Engineer: The site on our target, calcium-activated chloride channel regulator 4-like from Simiiformes, offers exposed strand edges, hydrophobic side chains and a proline-rich tail. How does a minibinder satisfy that polar backbone while covering the greasy surface around it?

The target sequence: MVTSPSPPVFSLLKISQRIVCLVLDKSGSMVGYNRLNRMNQAAIQFLLQTVENGSWVGMVHFDSTATIINKLIQIISSNERNTLLEKLPTYAQGGTSICSGIKSAFQVIRELYSQLDGSEIVLLTDGEDNTASSCIDEVKQSGAIVHFIALGKDADEAVIEMSNITGKTWFI

The starting binder: SNRYILRNTTPIDPDVEMTEEEYYAMFVEAFEAELAEFLAGFTEEDERELLRDHGMTLDQFIAVVRSIFEQMFRDYMAELNRLR

The two are predicted to dock like this:
Amino acid sequence: MVTSPSPPVFSLLKISQRIVCLVLDKSGSMVGYNRLNRMNQAAIQFLLQTVENGSWVGMVHFDSTATIINKLIQIISSNERNTLLEKLPTYAQGGTSICSGIKSAFQVIRELYSQLDGSEIVLLTDGEDNTASSCIDEVKQSGAIVHFIALGKDADEAVIEMSNITGKTWFI
Amino acid sequence: SNRYILRNTTPIDPDVEMTEEEYYAMFVEAFEAELAEFLAGFTEEDERELLRDHGMTLDQFIAVVRSIFEQMFRDYMAELNRLR
């Protein structure tokens, strides 16, 4: 059977207003190896120093399900940064569904933008979820950029692939 | 200051029978169309900011973007060939 080639798809974008959703793993595997604390330290650095004023930031926690912890809030002062800092997870338990976290992040972002193009998901997880492949195609088609911050060494290949596919992004 | 992103989200289908030369021609056409559309919206203020904040003239920016495109094409073909 002869198949037709897909048309090439390139996007060259100017990003003047950063939109980021933090997707934080609070599943049971995060108890080991000081992962929850290491995750929170990375999130603290992001919220206090990395993200610029003017950016929109949301937060999702996940274990076997996902919870929208904060809708997008525009960072204009330390008040918004402190609001988000106070909502970092304080314990870890339960199962793991990375795709639930990602889909909730899409929902968070879509409340401000009709399109996900150029938005960012910062996924902080040990990546141990053998069902993560179930949303790879949705992630590919979204236009969102997935930054995978690995807190373990045994990440599922699907999680790595999400970041690799969407991480073929060049910033100036 | 503004940030700039180039992405390639072209689906990979290892069952498509095309030569690398045919792929490249198709990719160049699509990329150059995207670049032209982007540049049509690129203002004099954008050029000033690019020089001020990134140390690049517009011509340098274009050369960098084209260099990245060439690498993206090589990476696409490598992955396609890996799957075949």
């Amino acid at each position: 059977m002869v198949t037709s080639p897909s048309p090439p798809v390139f996007s060259l974008l100017k990003i003047s207003q950063r939109i980021v959703c933090l997707v934080l793993d609070k599943s049971g595997s995060m108890v080991g190896y000081n992962r929850l604390n290491r995750m929170n330290q990375a999130a603290i650095q992001f919220l206090l120093q990395t993200v610029e004023n003017g950016s929109w930031v949301g937060m999702v926690h996940f274990d076997s399900t996902a919870t929208i912890i904060n809708k997008l809030i525009q960072i204009i002062s330390s008040n918004e940064r402190n609001t988000l800092l106070e909502k970092l997870p304080t314990y870890a338990q339960g199962g793991t569904s990375i795709c639930s976290g990602i889909k909730s992040a899409f929902q968070v972002i879509r409340e401000l933008y009709s399109q996900l193009d150029g938005s960012e998901i910062v996924l902080l997880t040990d990546g141990e979820d053998n069902t993560a492949s179930s949303c790879i195609d949705e992630v590919k088609q979204s236009g969102a950029i997935v930054h995978f911050i690995a807190l373990g060494k045994d990440a599922d290949e699907a999680v790595i692939e999400m970041s690799n596919i969407t991480g073929k992004t060049w910033f100036i | 200051s503004n940030r700039y992103i180039l992405r390639n989200t072209t689906p990979i289908d290892p069952d498509v029978e095309m030569t690398e030369e045919e792929y490249y021609a198709m990719f160049v056409e699509a990329f150059e169309a995207e670049l032209a559309e982007f540049l049509a919206g690129f203002t004099e203020e954008d050029e000033r900011e690019l020089l001020r904040d990134h140390g690049m003239t517009l011509d340098q920016f274009i050369a960098v973007v084209r260099s990245i495109f060439e690498q993206m094409f090589r990476d696409y073909m490598a992955e396609l060939n890996r799957l075949r």

Analyst: Every structure and binding outcome here is computed, not measured. The binder's strand, residues 3 to 8, pairs with the target's S11 to I15 on one side and its W170 to I172 on the other. A binder loop follows the target's tail, while the first and third helices cover the target's F10. Each mutant is compared with the baseline, the best design so far, and all changes are in the binder.

Engineer: Is the mutant with I5V, R7K, N8F and F31V an improvement?

Analyst: No, it's a predicted step backward. V5 and K7 keep their backbone pairing, but both lose the target's T169, and K7 also loses the hydrogen bond to its G143. F8 gains a backbone bond to the target's K168, and V31 still touches its F10. Thinner packing beside the strand may be the cost.

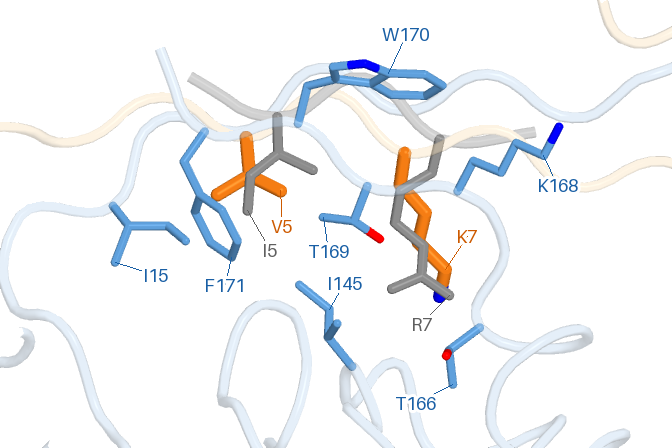
R7K and I5V near the target's I15, T169 and F171, with old side chains gray, new ones orange and target residues blue. Here and below, any dashes link polar atoms that lie close in one sampled model; the text follows the consensus of the predictions, so the two can differ.

Engineer: After R3A, Y4L, T9F and V16S, does the binder attach better?

Analyst: No, it's predicted to attach far less well, with no reliable pose. In the baseline, R3 forms a salt bridge with the target's E120, Y4 lies against its K14 and I172, and residues 9 and 16 meet its tail. Alanine cannot make that bridge, though any of these changes could contribute.

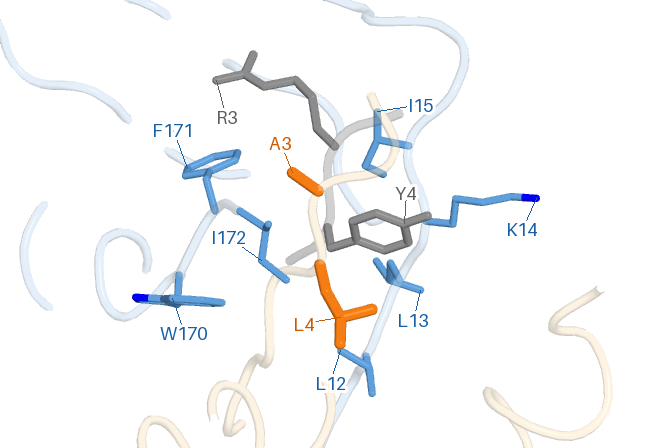
R3A and Y4L, laid onto the baseline pose, near the target's K14, I15, F171 and I172.

Engineer: Do F27L and F61N raise, lower or preserve binding?

Analyst: They lower predicted binding, and the placement becomes uncertain. F27 covers the target's P8 and F10 from the first helix, and F61 covers its I172 from the third. Removing both rings plausibly weakens the hydrophobic cover or the binder's own core.

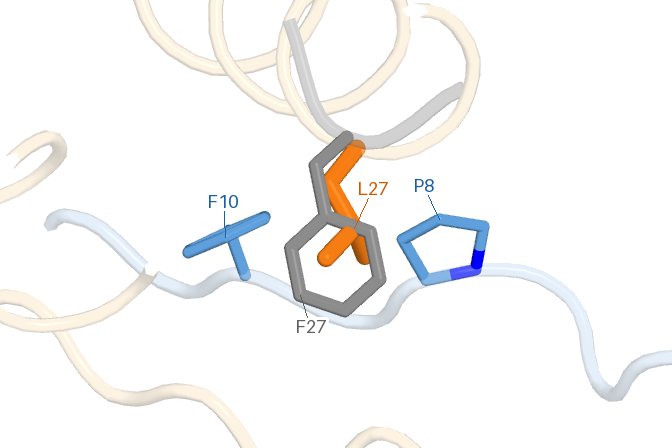
F27L, laid onto the baseline pose, beside the target's P8 and F10.

Engineer: Are L6F and A30Y likely to strengthen binding?

Analyst: Yes, likely, according to the prediction. On the strand, F6 retains leucine's contact with the target's L12 and adds its F10. On the first helix, A30 touched only the target's P8, whereas Y30 also reaches its P7 and F10. Aromatic faces suit proline and phenylalanine rings, which may explain the gain. This pair enters the baseline.

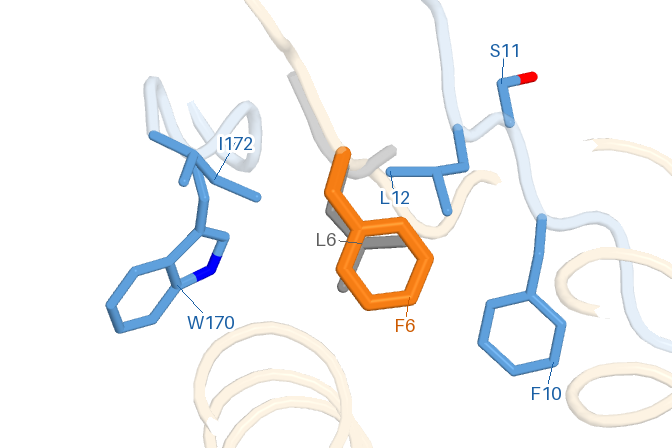
L6F among the target's F10, L12 and W170.

Engineer: Give me a call on E34S with F61K: keep, cut or indifferent?

Analyst: Cut; predicted binding worsens. E34 rests on the target's F10 and S11 and hydrogen bonds to its L12 backbone, while the short serine only grazes F10. K61 trades packing on the target's I172 for a bond to that residue's backbone, which apparently doesn't compensate.

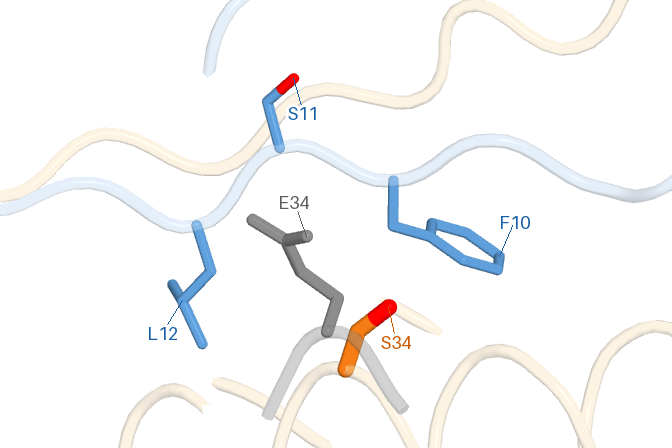
E34S beside the target's F10, S11 and L12.

Engineer: Do N2F, R3E, R7K and D46E damage the interface?

Analyst: Yes, binding likely suffers badly, and no dependable complex is predicted. In the baseline, N2 and D46 meet the target's K14, while R3 and R7 form salt bridges with its E120 and D117. R3E would put an acid beside E120, making repulsion one suspect.

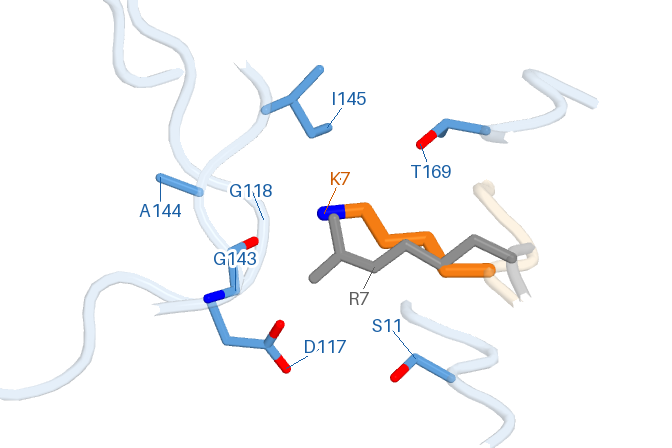
R7K, laid onto the baseline pose, near the target's D117, G143 and T169.

Engineer: Do Y4L and I5M improve on the baseline?

Analyst: No, they're a large predicted step backward. L4 keeps tyrosine's contacts with the target's K14 and I172, and M5 adds its I15 and G118 to those isoleucine made. Some packing on the target's K14 and W170 disappears elsewhere, but the contacts don't explain so large a drop.

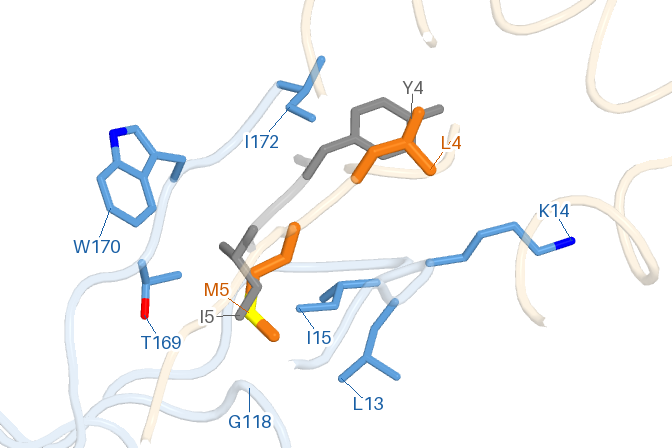
I5M and Y4L near the target's L13, K14, I15 and I172.

Engineer: With N2F, D46G, F69H and M72I, is attachment better?

Analyst: No, it's expected to be weaker. F2 adds the target's S16, but G46 gives up its K14, which now pairs with the binder's E49. On the third helix, I72 loses the target's F10, and H69 offers that ring a more polar neighbor. Poorer cover there may matter.

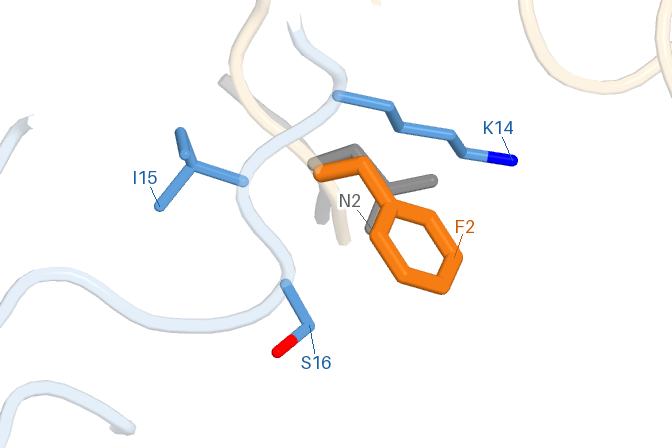
N2F beside the target's K14, I15 and S16.

Engineer: Which way do I5L, T10E, F27S and I68F move binding?

Analyst: They lower it in the prediction. L5 and F68 retain their predecessors' partners. S27, however, loses the target's F10 and merely brushes its P7 and P8, while E10 drops threonine's bond to the backbone of the target's V9. A looser hold on the tail is a reasonable inference.

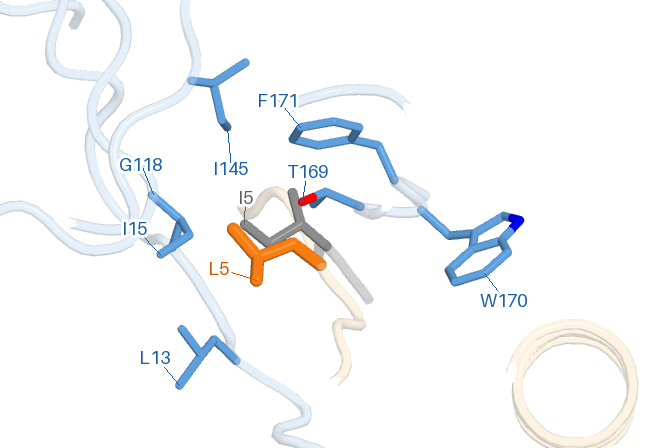
I5L among the target's L13, I15, T169 and F171.

Engineer: Should F27M with I68T strengthen binding?

Analyst: No, the prediction is that they weaken it. M27 still meets the target's P8 and F10, and T68 its W170 and I172, but a flexible chain and a small polar group may cover them less well. The binder's R7 also loses its bond to the target's G143.

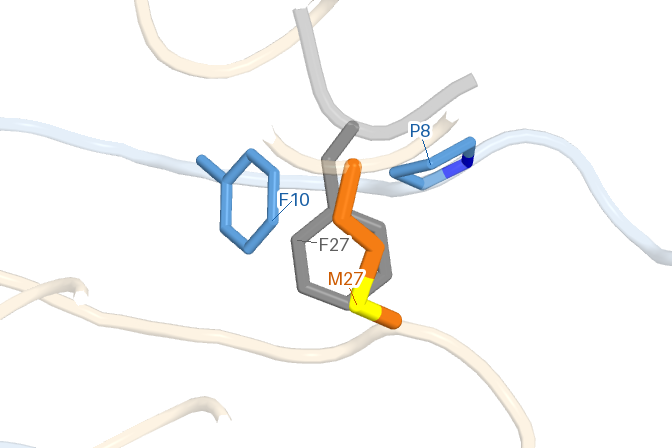
F27M beside the target's P8 and F10.

Engineer: What's the call on N2K, R7Q, T9V and Q71I?

Analyst: Keep; predicted binding improves, so all four join the baseline. Q7 gives up arginine's salt bridge to the target's D117, but preserves the bond to its G143 and adds one to its T169. The binder's V9 adds packing on the target's V9, and I71 offers the target's W170 a nonpolar partner. K2 reaches the target's S16 but sits near its like-charged K14. No single change can take the credit.

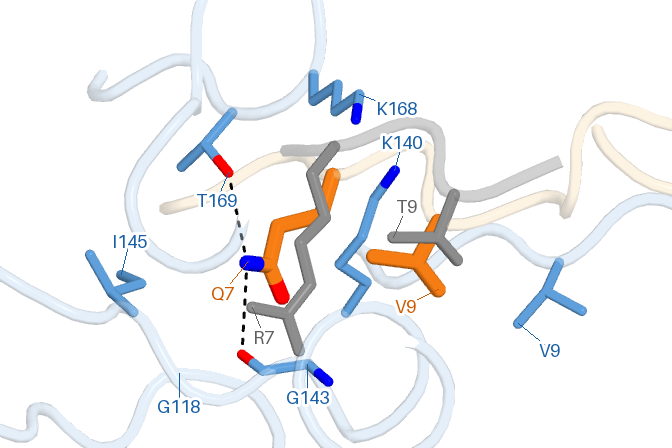
R7Q and T9V near the target's V9, G143 and T169.

Engineer: Do K2R and N8M harm the interface?

Analyst: Yes, predicted binding suffers greatly. R2 shifts from the target's K14 and S16 to its F171, and the neighboring R3 loses its salt bridge to the target's E120. M8 adds the target's P8 but loses the backbone bond to its K168. Both ends of the binder's strand seem disturbed.

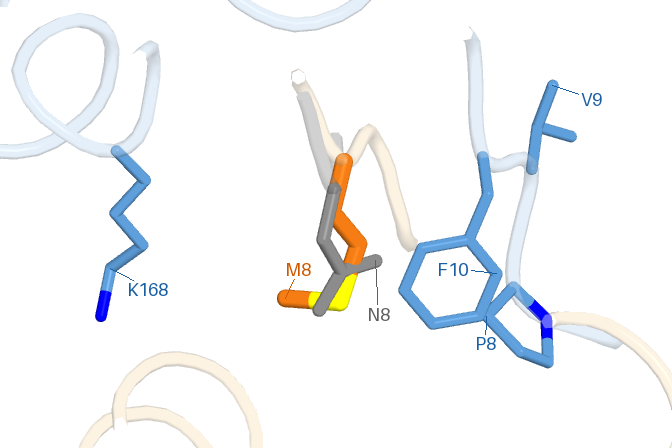
N8M near the target's P8, F10 and K168.

Engineer: Is the M26Q and D46Y mutant an improvement?

Analyst: Yes, a predicted improvement, and it becomes the baseline. On the second helix, Y46 gives up aspartate's salt bridge but still lies against the target's K14, where a ring can cover lysine's hydrocarbon stem. Q26 keeps the target's P8 and loses its P5. With no new contacts, the gain has no clear explanation.

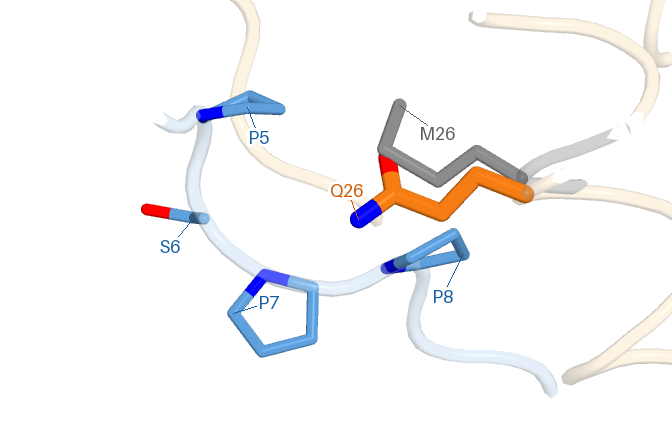
M26Q beside the target's P5 to P8.

Engineer: After N8D and Y30W, does the binder hold on better?

Analyst: No, its predicted hold is much weaker. D8 still meets the target's F10 and K168, and W30 its P7, P8 and F10, while the binder's E34 loses the target's F10. Burying a charge or crowding the helix could be costly, but the contacts leave the cause open.

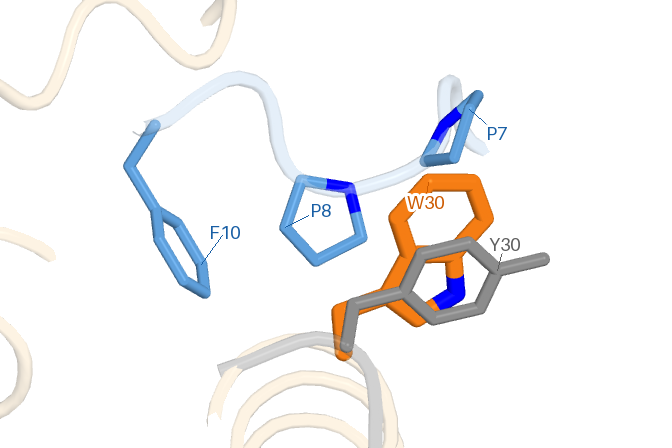
Y30W against the target's P7, P8 and F10.

Engineer: Do Q26W and Y46E raise binding, lower it or preserve it?

Analyst: They lower predicted binding. W26 extends from the target's P8 along the tail to its P5. E46 replaces tyrosine's packing with a salt bridge to the target's K14, but the binder's E49 loses its own. The bridge may simply have changed hands, and broader tail contact doesn't rescue the pair.

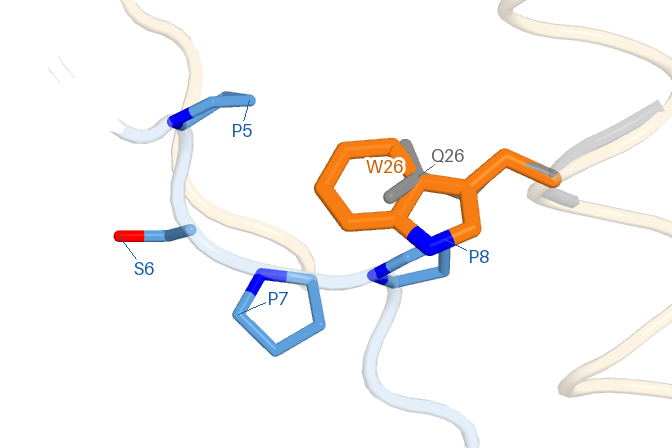
Q26W along the target's P5 to P8.

Engineer: Are E34Q and F61V likely to help?

Analyst: No, they probably weaken binding sharply, with no trustworthy pose computed. Q34 keeps glutamate's length but removes the charge beside the target's L12 backbone, and V61 offers less surface for its I172. Both positions also changed together earlier, so their effects remain entangled.

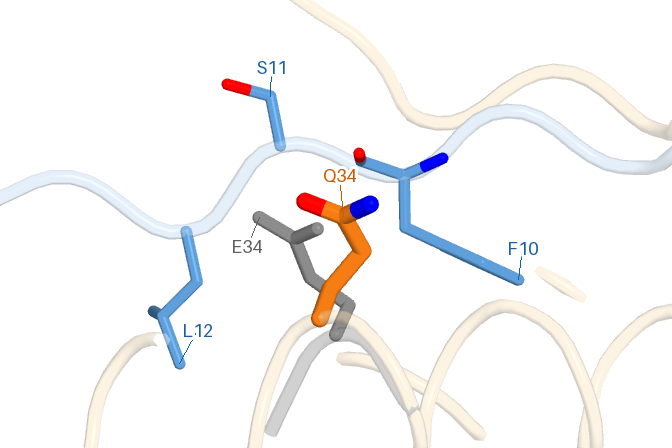
E34Q, laid onto the baseline pose, beside the target's F10, S11 and L12.

Engineer: Keep, cut or indifferent on I5W with N8W?

Analyst: Cut; predicted binding worsens greatly, and the binder finds no settled position. I5 fits among the target's I15, I145 and F171, and N8 sits by its F10 and K168. Bulky indoles may leave the strand too little room to pair.

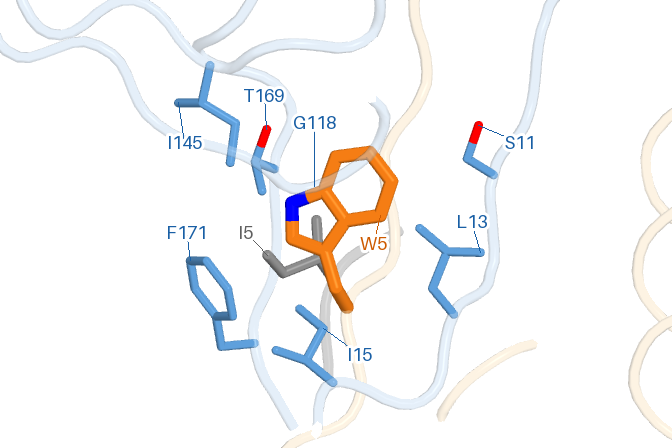
I5W, laid onto the baseline pose, among the target's I15, I145 and F171.

Engineer: Do Q7L and I68F damage the interface?

Analyst: Yes, binding likely suffers severely, and the modelled pose is unreliable. Leucine cannot make Q7's side-chain hydrogen bonds to the target's G143 and T169. F68 kept contact with the target's W170 and I172 in an earlier mutant, so I suspect Q7L more, without proof.

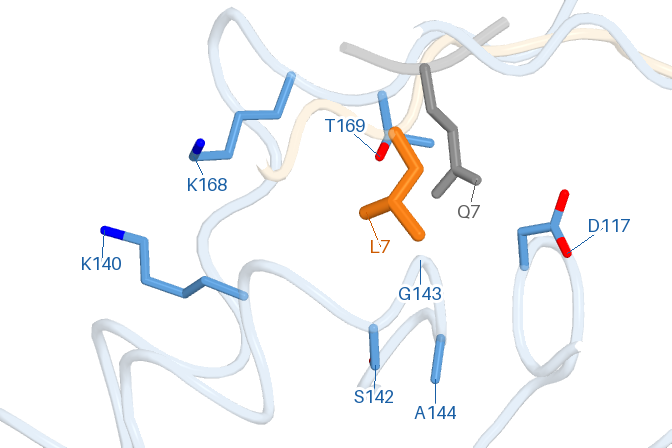
Q7L, laid onto the baseline pose, near the target's G143, K168 and T169.

Engineer: Which design is best overall?

Analyst: The one carrying N2K, L6F, R7Q, T9V, M26Q, A30Y, D46Y and Q71I. Its modelled interface is confident, and its predicted binding is far better than the start's.

Its sequence: SKRYIFQNVTPIDPDVEMTEEEYYAQFVEYFEAELAEFLAGFTEEYERELLRDHGMTLDQFIAVVRSIFEIMFRDYMAELNRLR

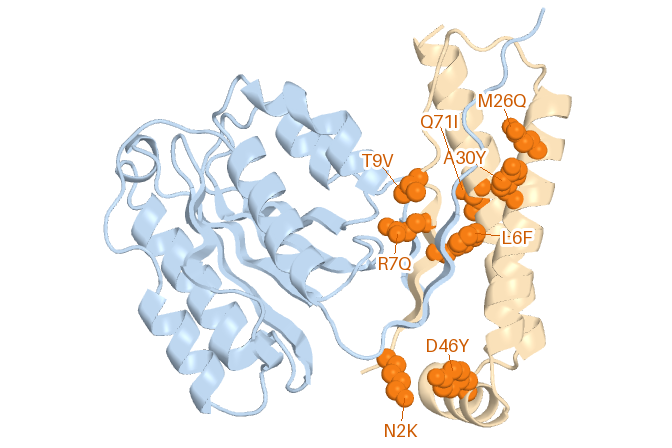
The whole final complex, with the target pale blue, the binder pale orange and side chains that differ from the start as orange spheres.

Engineer: What does this target want from a binder?

Analyst: The predictions favor a strand paired along both edges, with R3 by the target's E120, Y4 over its K14, I5 against its I15 and F171, a hydrogen-bonding glutamine at 7 by its G143 and T169, and a small neutral N8. They favor aromatics at binder positions 6, 27 and 30 around the target's F10 and prolines, and E34 at its L12 backbone. Nonpolar side chains at 61, 68 and 71 suit the target's W170 and I172, while tyrosine at 46 and E49 accommodate its K14.

They disfavor removing the rings at 27 or 61, reversing the charge at 3, putting lysine or leucine at 7, and adding bulk at 5 or 8. These preferences are inferred from grouped changes, and extra contacts or salt bridges alone don't guarantee better predicted binding.